# Mutating a minibinder against a thioesterase domain-containing protein

The starting design was a 94-residue minibinder that lay against the strands and nearby loops of a thioesterase domain-containing protein from Epsilonproteobacteria. Every structure and binding outcome here was computed, not measured.

Target sequence: MELKTHLEINPRLSGKVAELNEGYAKVVLETSEVMRADPQGLVHGGFAFGAADYAAMSAVNDPNVVLSKSESKFVAPIRVGERVVFEANIIKRNEAKQTVEVIGMIRDKQVFAGTFYTVVLEQHVLEGQRR

Starting binder: GVSEADVDRLVSAIRSQADLDVSDEELREFVREGLRAILARDRRGRIKELNVRIYLNPGSRIRLYLTQGDYVVKTTLGKKAKSFQVVDLIFRLS

Backbone model:
């Protein structure tokens, strides 16, 4: 299956799609020094959110997908150098709208949980927002 | 230790929620090993329940997650799902 959305995302910052199936995506985020929040080596939570969102958008896999809303829990801290695996599953489909659940793990420990509410527009969002 | 009664009850609870195209042997093996892994972390017998989440998406194999606290045991099993469904249930240990 071929990825059809977010094709210019920076994989160093948002991770790489490692697996893609109908309604499912796996994104691997290799955390690095650019993500460091403090001297102790904490990864800024925004990078976990960014990778989780990328996984959710990839699970929907439509060129016109946009994120409408999300709810996120930062379940455990992430240290620079850790490899985080995000798995996104569509849990609800209603016409143009999807609800996507994302779980982020380091090995067998959950570090992130989120719900992403998406809409597949009839055209790209920037085409619909002409100025 | 893992009781076969809990394995039976969890398998039955899962099957009551969804028509899974997976053999009893494959499902029981995962349930048994998953319960064993979860209970191995419970030296004081304080774990009383776990969450079960199952994702069925047409064209994809069944994904099953057992979660207790921050600990996740997961697998992909059975044949490709025929219909869209999400199962979420709380299982209480005996």
């Amino acid at each position: 299956m071929e990825l059809k959305t977010h094709l210019e995302i920076n994989p160093r910052l948002s991770g790489k799609v490692a697996e893609l199936n109908e309604g499912y995506a796996k994104v691997v985020l290799e955390t690095s020094e650019v993500m460091r929040a403090d001297p102790q080596g904490l990864v800024h939570g925004g990078f976990a959110f960014g990778a989780a969102d990328y996984a959710a958008m990839s699970a929907v896999n439509d060129p016109n997908v946009v994120l409408s809303k999300s709810e996120s829990k930062f379940v455990a801290p992430i240290r620079v150098g850790e490899r985080v695996v995000f798995e996104a599953n569509i849990i609800k489909r209603n016409e143009a709208k999807q609800t996507v659940e994302v779980i982020g793990m380091i090995r067998d420990k959950q570090v992130f949980a989120g719900t992403f509410y998406t809409v597949v527009l009839e055209q790209h969002v920037l085409e619909g927002q002409r100025r | 230790g893992v009781s076969e009664a809990d394995v039976d009850r969890l398998v039955s609870a899962i099957r009551s929620q969804a028509d899974l195209d997976v053999s009893d042997e494959e499902l029981r093996e995962f349930v048994r090993e998953g319960l064993r892994a979860i209970l191995a972390r419970d030296r004081r017998g304080r774990i009383k329940e776990l969450n079960v989440r199952i994702y069925l998406n047409p064209g994809s194999r069944i994904r099953l997650y057992l979660t207790q606290g921050d600990y996740v045991v997961k697998t992909t099993l059975g044949k490709k799902a025929k219909s869209f469904q999400v199962v979420d249930l709380i299982f209480r240990l005996s």

The binder's third strand paired through its backbone with the target's Asp108 and Gln110. Binder residues Arg53 and Tyr55 engaged target Glu101, while Tyr65 and Lys74 engaged target Glu87. The binder's Phe84 and Val86 rested against target Ile91.

Mutated positions below always belong to the binder, and each round was compared with the working design, the best one up to that point.

## Round 1: threonine in place of Tyr65, leucine in place of Phe84

This pair is worth a look because it severely impaired predicted binding. Tyr65 had hydrogen-bonded to target Glu87 and touched Ile103, while Phe84 had covered target Ile90, Ile91 and Lys92. With both shortened, no reliable complex emerged, and neither mutation could be blamed individually.

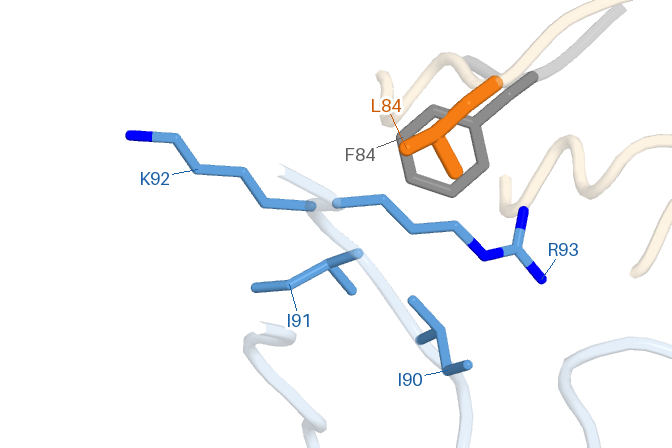
Leucine in place of Phe84 near target Ile90, Ile91, Lys92 and Arg93, with the old side chain gray, the new one orange and the target blue. The close-ups each come from a single predicted structure, whose polar contacts are dashed; the description keeps to bonds found in a majority of the models.

## Round 2: arginine in place of Tyr71, isoleucine in place of Val72

With these mutations, predicted binding was enhanced. Tyr71 had only leaned on target Asp108, whereas arginine formed a salt bridge with it. Isoleucine kept valine's backbone bond and its contact with target Met105, and also reached Ile103 and Gln110. Either change could have helped, and both were carried forward.

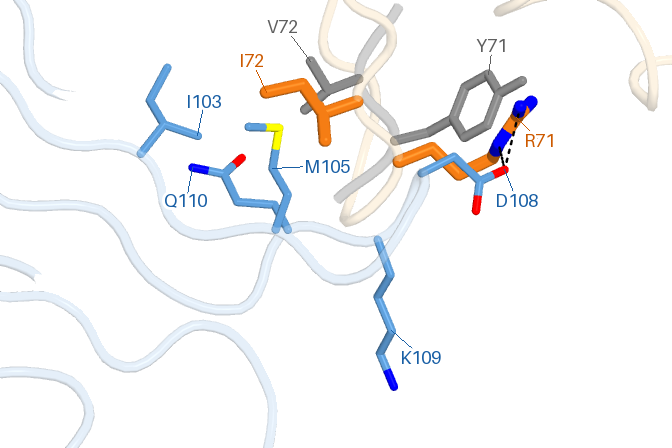
Arg71 and Ile72 beside target Ile103, Met105, Asp108 and Gln110.

## Round 3: glutamine in place of Asn57, glycine in place of Ser60

For this variant, binding was expected to decrease. Glutamine added hydrogen bonds to the target backbone at Gly23 and Ile90, but glycine lost serine's bond to the backbone of target Glu22. That loss, or a looser loop, may have outweighed the gain.

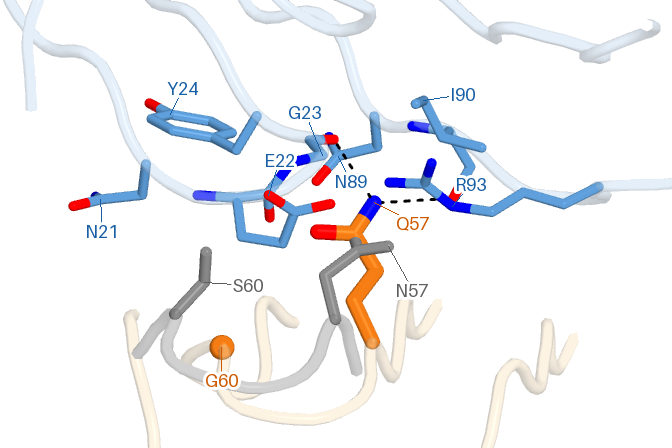
Gln57 and Gly60 near target Glu22, Gly23 and Ile90.

## Round 4: tyrosine in place of Val86

This mutation deserves attention because it weakened modelled binding. Tyrosine still touched target Ile91 and added a hydrogen bond to Glu101, but the binder's Ile72 lost its backbone bond to target Asp108. The larger ring may have nudged the binder out of position.

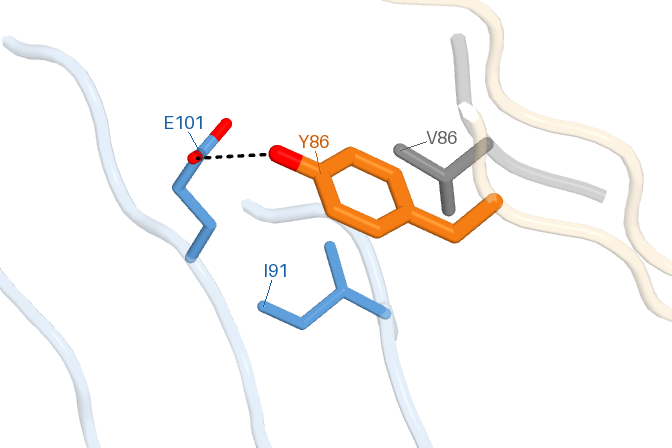
Tyr86 beside target Ile91 and Glu101.

## Round 5: serine in place of Ile72

With serine here, predicted binding was greatly diminished. Isoleucine had rested on target Ile103, Met105 and Gln110, and without it the binder had no dependable placement. A small polar residue probably could not cover that largely greasy patch.

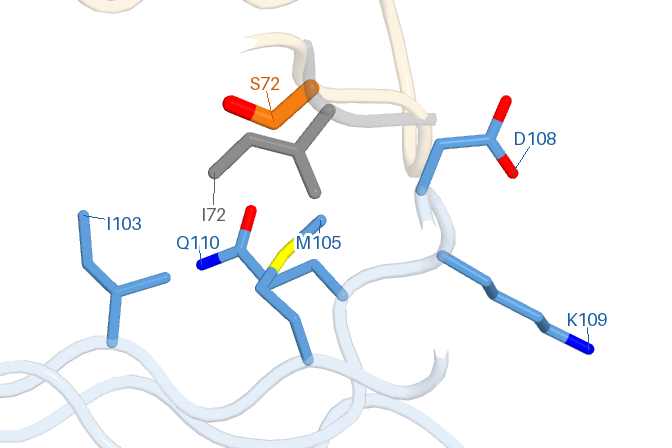
Ser72 near target Ile103, Met105 and Gln110.

## Round 6: asparagine in place of Ile72

Once asparagine was introduced, binding was expected to fall steeply. Again no trustworthy complex formed. Asparagine is closer to isoleucine in size, which suggested that the target's Ile103 and Met105 needed a hydrophobic partner, ideally a strand-friendly branched one.

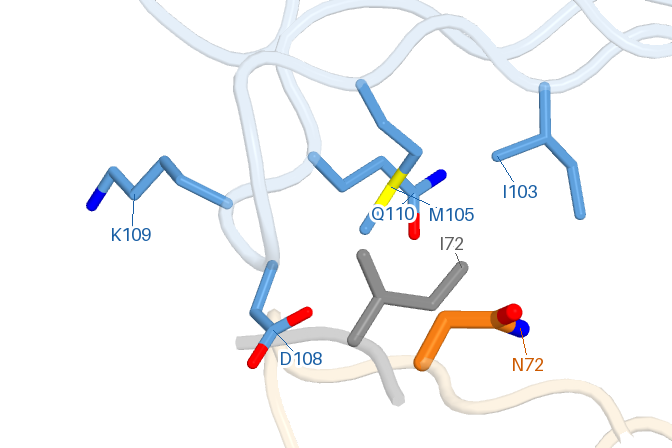
Asn72 near target Ile103, Met105 and Gln110.

## Round 7: lysine in place of Tyr55, glutamine in place of Arg71

This combination merits a look because it badly impaired predicted binding. It removed a ring that lay on target Asn89 and Ile91 and hydrogen-bonded to Glu101, along with the charge that paired with target Asp108. The binder found no convincing position, and either loss could have been responsible.

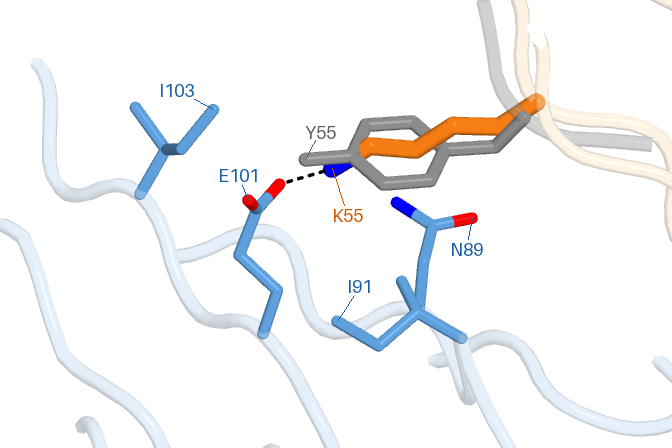
Lys55 near target Asn89, Ile91 and Glu101.

## Round 8: phenylalanine in place of Gln68

In this mutant, predicted binding was roughly preserved. Neither side chain made lasting contact with the target. Contacts elsewhere shuffled without net benefit, so Gln68 stayed.

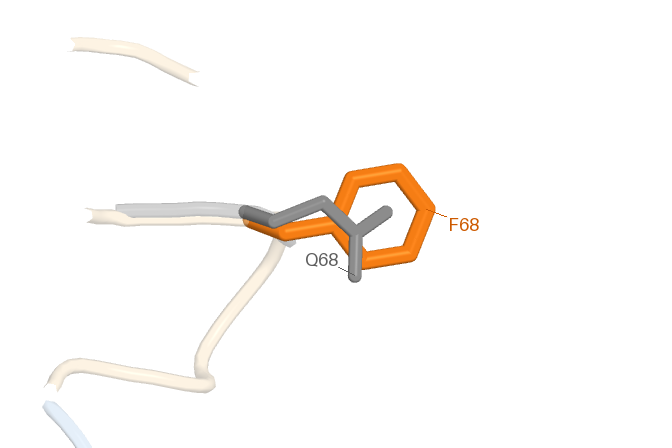
Phe68, with no target residue close enough to draw.

## Round 9: arginine in place of Lys74

With this variant, binding was expected to increase. Arginine kept the salt bridge to target Glu87 and also reached Met105, although it remained near the like charge of target Lys26. Its longer, flat-tipped side chain may have fitted this surface better. Arg74 joined the working design.

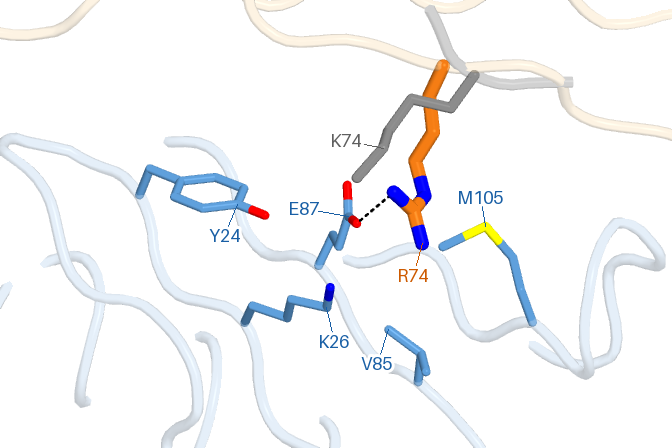
Arg74 among target Lys26, Glu87 and Met105.

## Round 10: proline in place of Arg71, serine in place of Ile72

This pair is of interest because it sharply reduced predicted binding. Arginine's salt bridge to target Asp108 and isoleucine's cover of Met105 were both removed, and no credible complex remained. Proline tends to disrupt strands, but serine alone had already been very damaging, so proline's share was unknown.

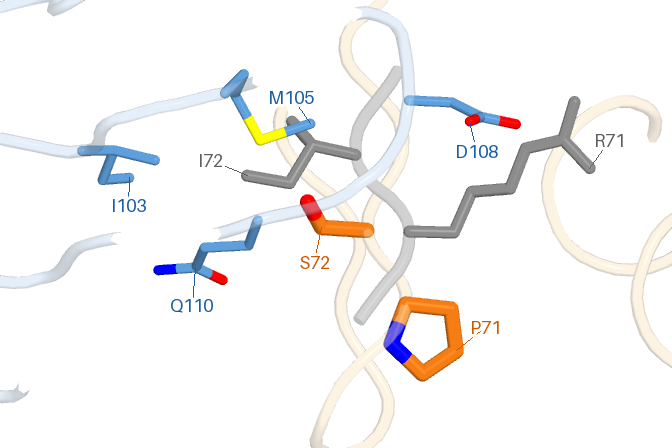
Pro71 and Ser72 near target Met105, Asp108 and Gln110.

## Round 11: glutamate in place of Arg74

In the glutamate mutant, predicted binding diminished. The salt bridge to target Glu87 became a meeting of like charges, and contact with Met105 disappeared. Escaping the repulsion from target Lys26 apparently did not compensate.

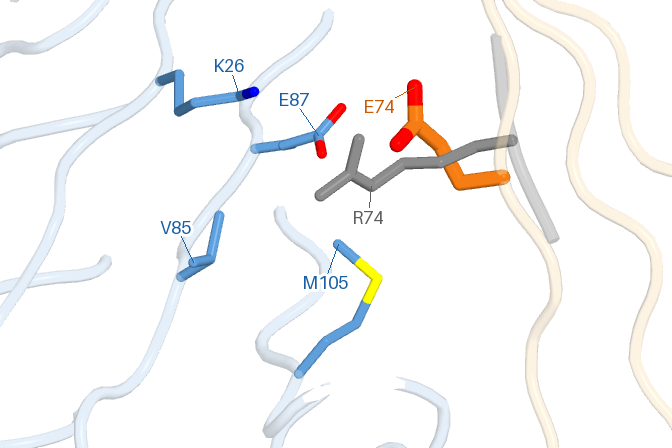
Glu74 near target Lys26, Glu87 and Met105.

## Round 12: valine in place of Tyr55, leucine in place of Asn57

With both in place, binding was expected to drop heavily. Tyr55 had hydrogen-bonded to target Glu101, and Asn57 to target Arg93 and the Ile90 backbone. Neither new side chain can make such bonds, which may explain why the binder could not be placed reliably.

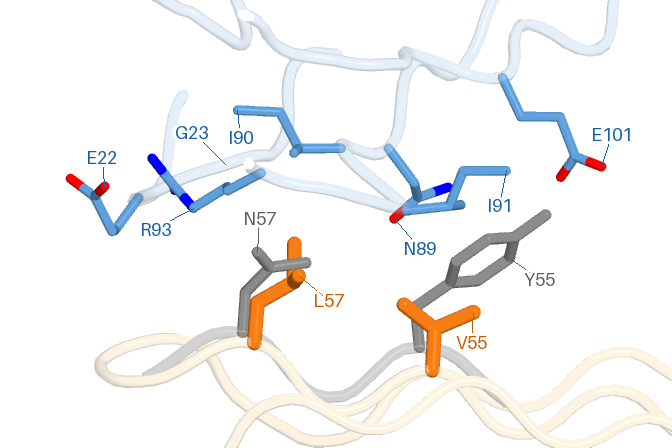
Val55 and Leu57 near target Ile90, Ile91, Arg93 and Glu101.

## Round 13: alanine in place of Arg53, glutamine in place of Arg63

These mutations are worth examining because they greatly impaired modelled binding. Arg53 had formed a salt bridge with target Glu101, and Arg63 had lain against target Tyr24. No well-defined complex survived, perhaps partly because this acidic surface lost positive partners.

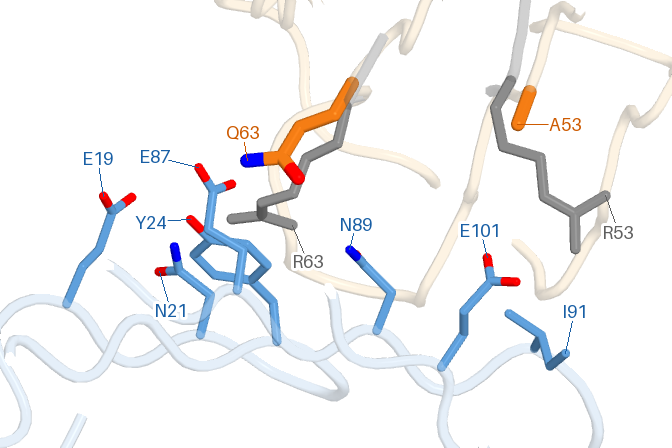
Ala53 and Gln63 near target Glu19, Tyr24 and Glu101.

## Round 14: valine in place of Arg63

With valine alone, predicted binding was much diminished. It lost arginine's contact with target Tyr24 and only grazed Asn89, while the binder's Arg71 and Arg74 also gave up some packing. Valine was probably too short to reach the tyrosine ring.

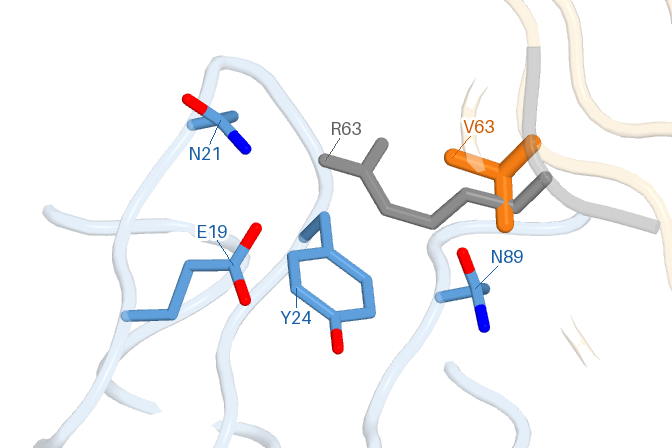
Val63 near target Tyr24 and Asn89.

## Round 15: glycine in place of Tyr65

For the glycine variant, binding was expected to decrease sharply. Tyrosine's hydrogen bonds to target Glu87 and Asn89 vanished, as did its contact with Ile103. The binder's Ile72 also lost its backbone bond to target Asp108, suggesting that Tyr65 had helped seat the neighboring strand.

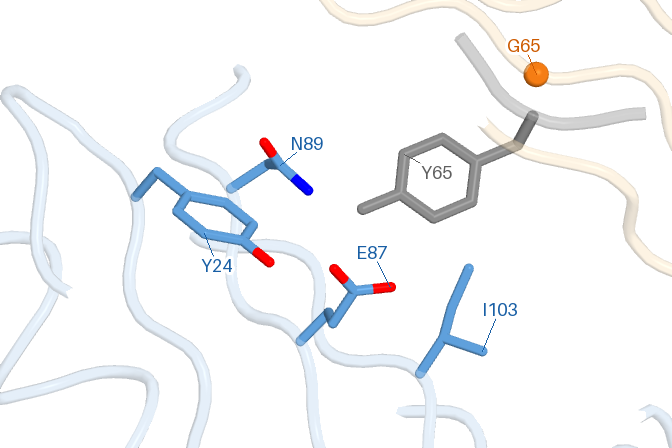
Gly65 near target Glu87, Asn89 and Ile103.

## Round 16: leucine in place of Phe84

This mutation is worth a look because it improved predicted binding. Leucine kept contact with target Ile91 and Lys92 and traded Ile90 for Arg93. Other contacts came and went, so the reason was unclear, though the smaller residue may have sat more snugly. Leu84 was kept. In hindsight, threonine at 65 was the likelier problem in round 1, although the background had since changed.

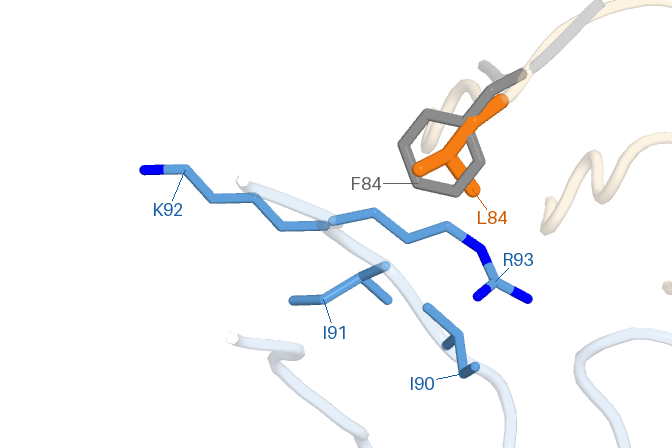
Leu84 near target Ile90, Ile91, Lys92 and Arg93.

## Round 17: glycine in place of Pro58

In this mutant, predicted binding weakened. Proline had only brushed target Glu22, but with glycine the binder's Ser60 lost its bond to that residue's backbone, and its Tyr65 lost the bond to target Asn89. Proline probably helped by holding the loop in shape, and it stayed.

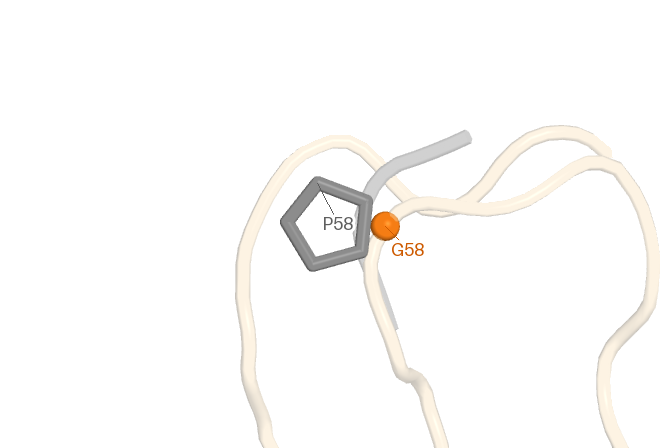
Gly58, with no target residue near enough to show.

## The resulting design

The best design came from round 16 and carried Arg71, Ile72, Arg74 and Leu84. It had a confidently modelled interface and was predicted to bind far better than the start.

Final binder: GVSEADVDRLVSAIRSQADLDVSDEELREFVREGLRAILARDRRGRIKELNVRIYLNPGSRIRLYLTQGDRIVRTTLGKKAKSLQVVDLIFRLS

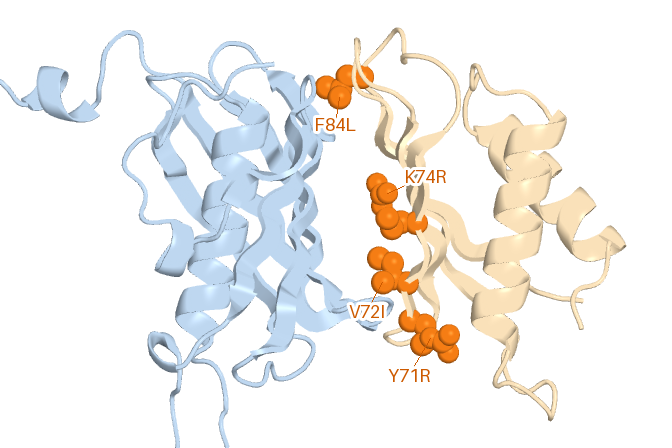
The final complex, with the target pale blue, the binder pale orange and the side chains that differ from the start as orange spheres.

## What this target wants

The predictions favored a hydrophobic residue at binder position 72, covering target Ile103 and Met105 while its backbone paired with Asp108. They also favored tyrosine at 65, bonding to target Glu87 and Asn89, and modest hydrophobic residues at 84 and 86 against target Ile91.

Around that core, arginine was favored at binder position 74 for target Glu87, and at 63, where it finally met target Glu19, Asn21 and Tyr24. The binder's Arg71 suited target Asp108, its Arg53 and Tyr55 suited target Glu101, and its Asn57 and Ser60 bonded to target backbone, but these were only ever changed in pairs.

On the binder, the predictions argued against polar residues at 72, a negative charge at 74, short side chains at 63 or 65, a bulky ring at 86 and glycine at 58.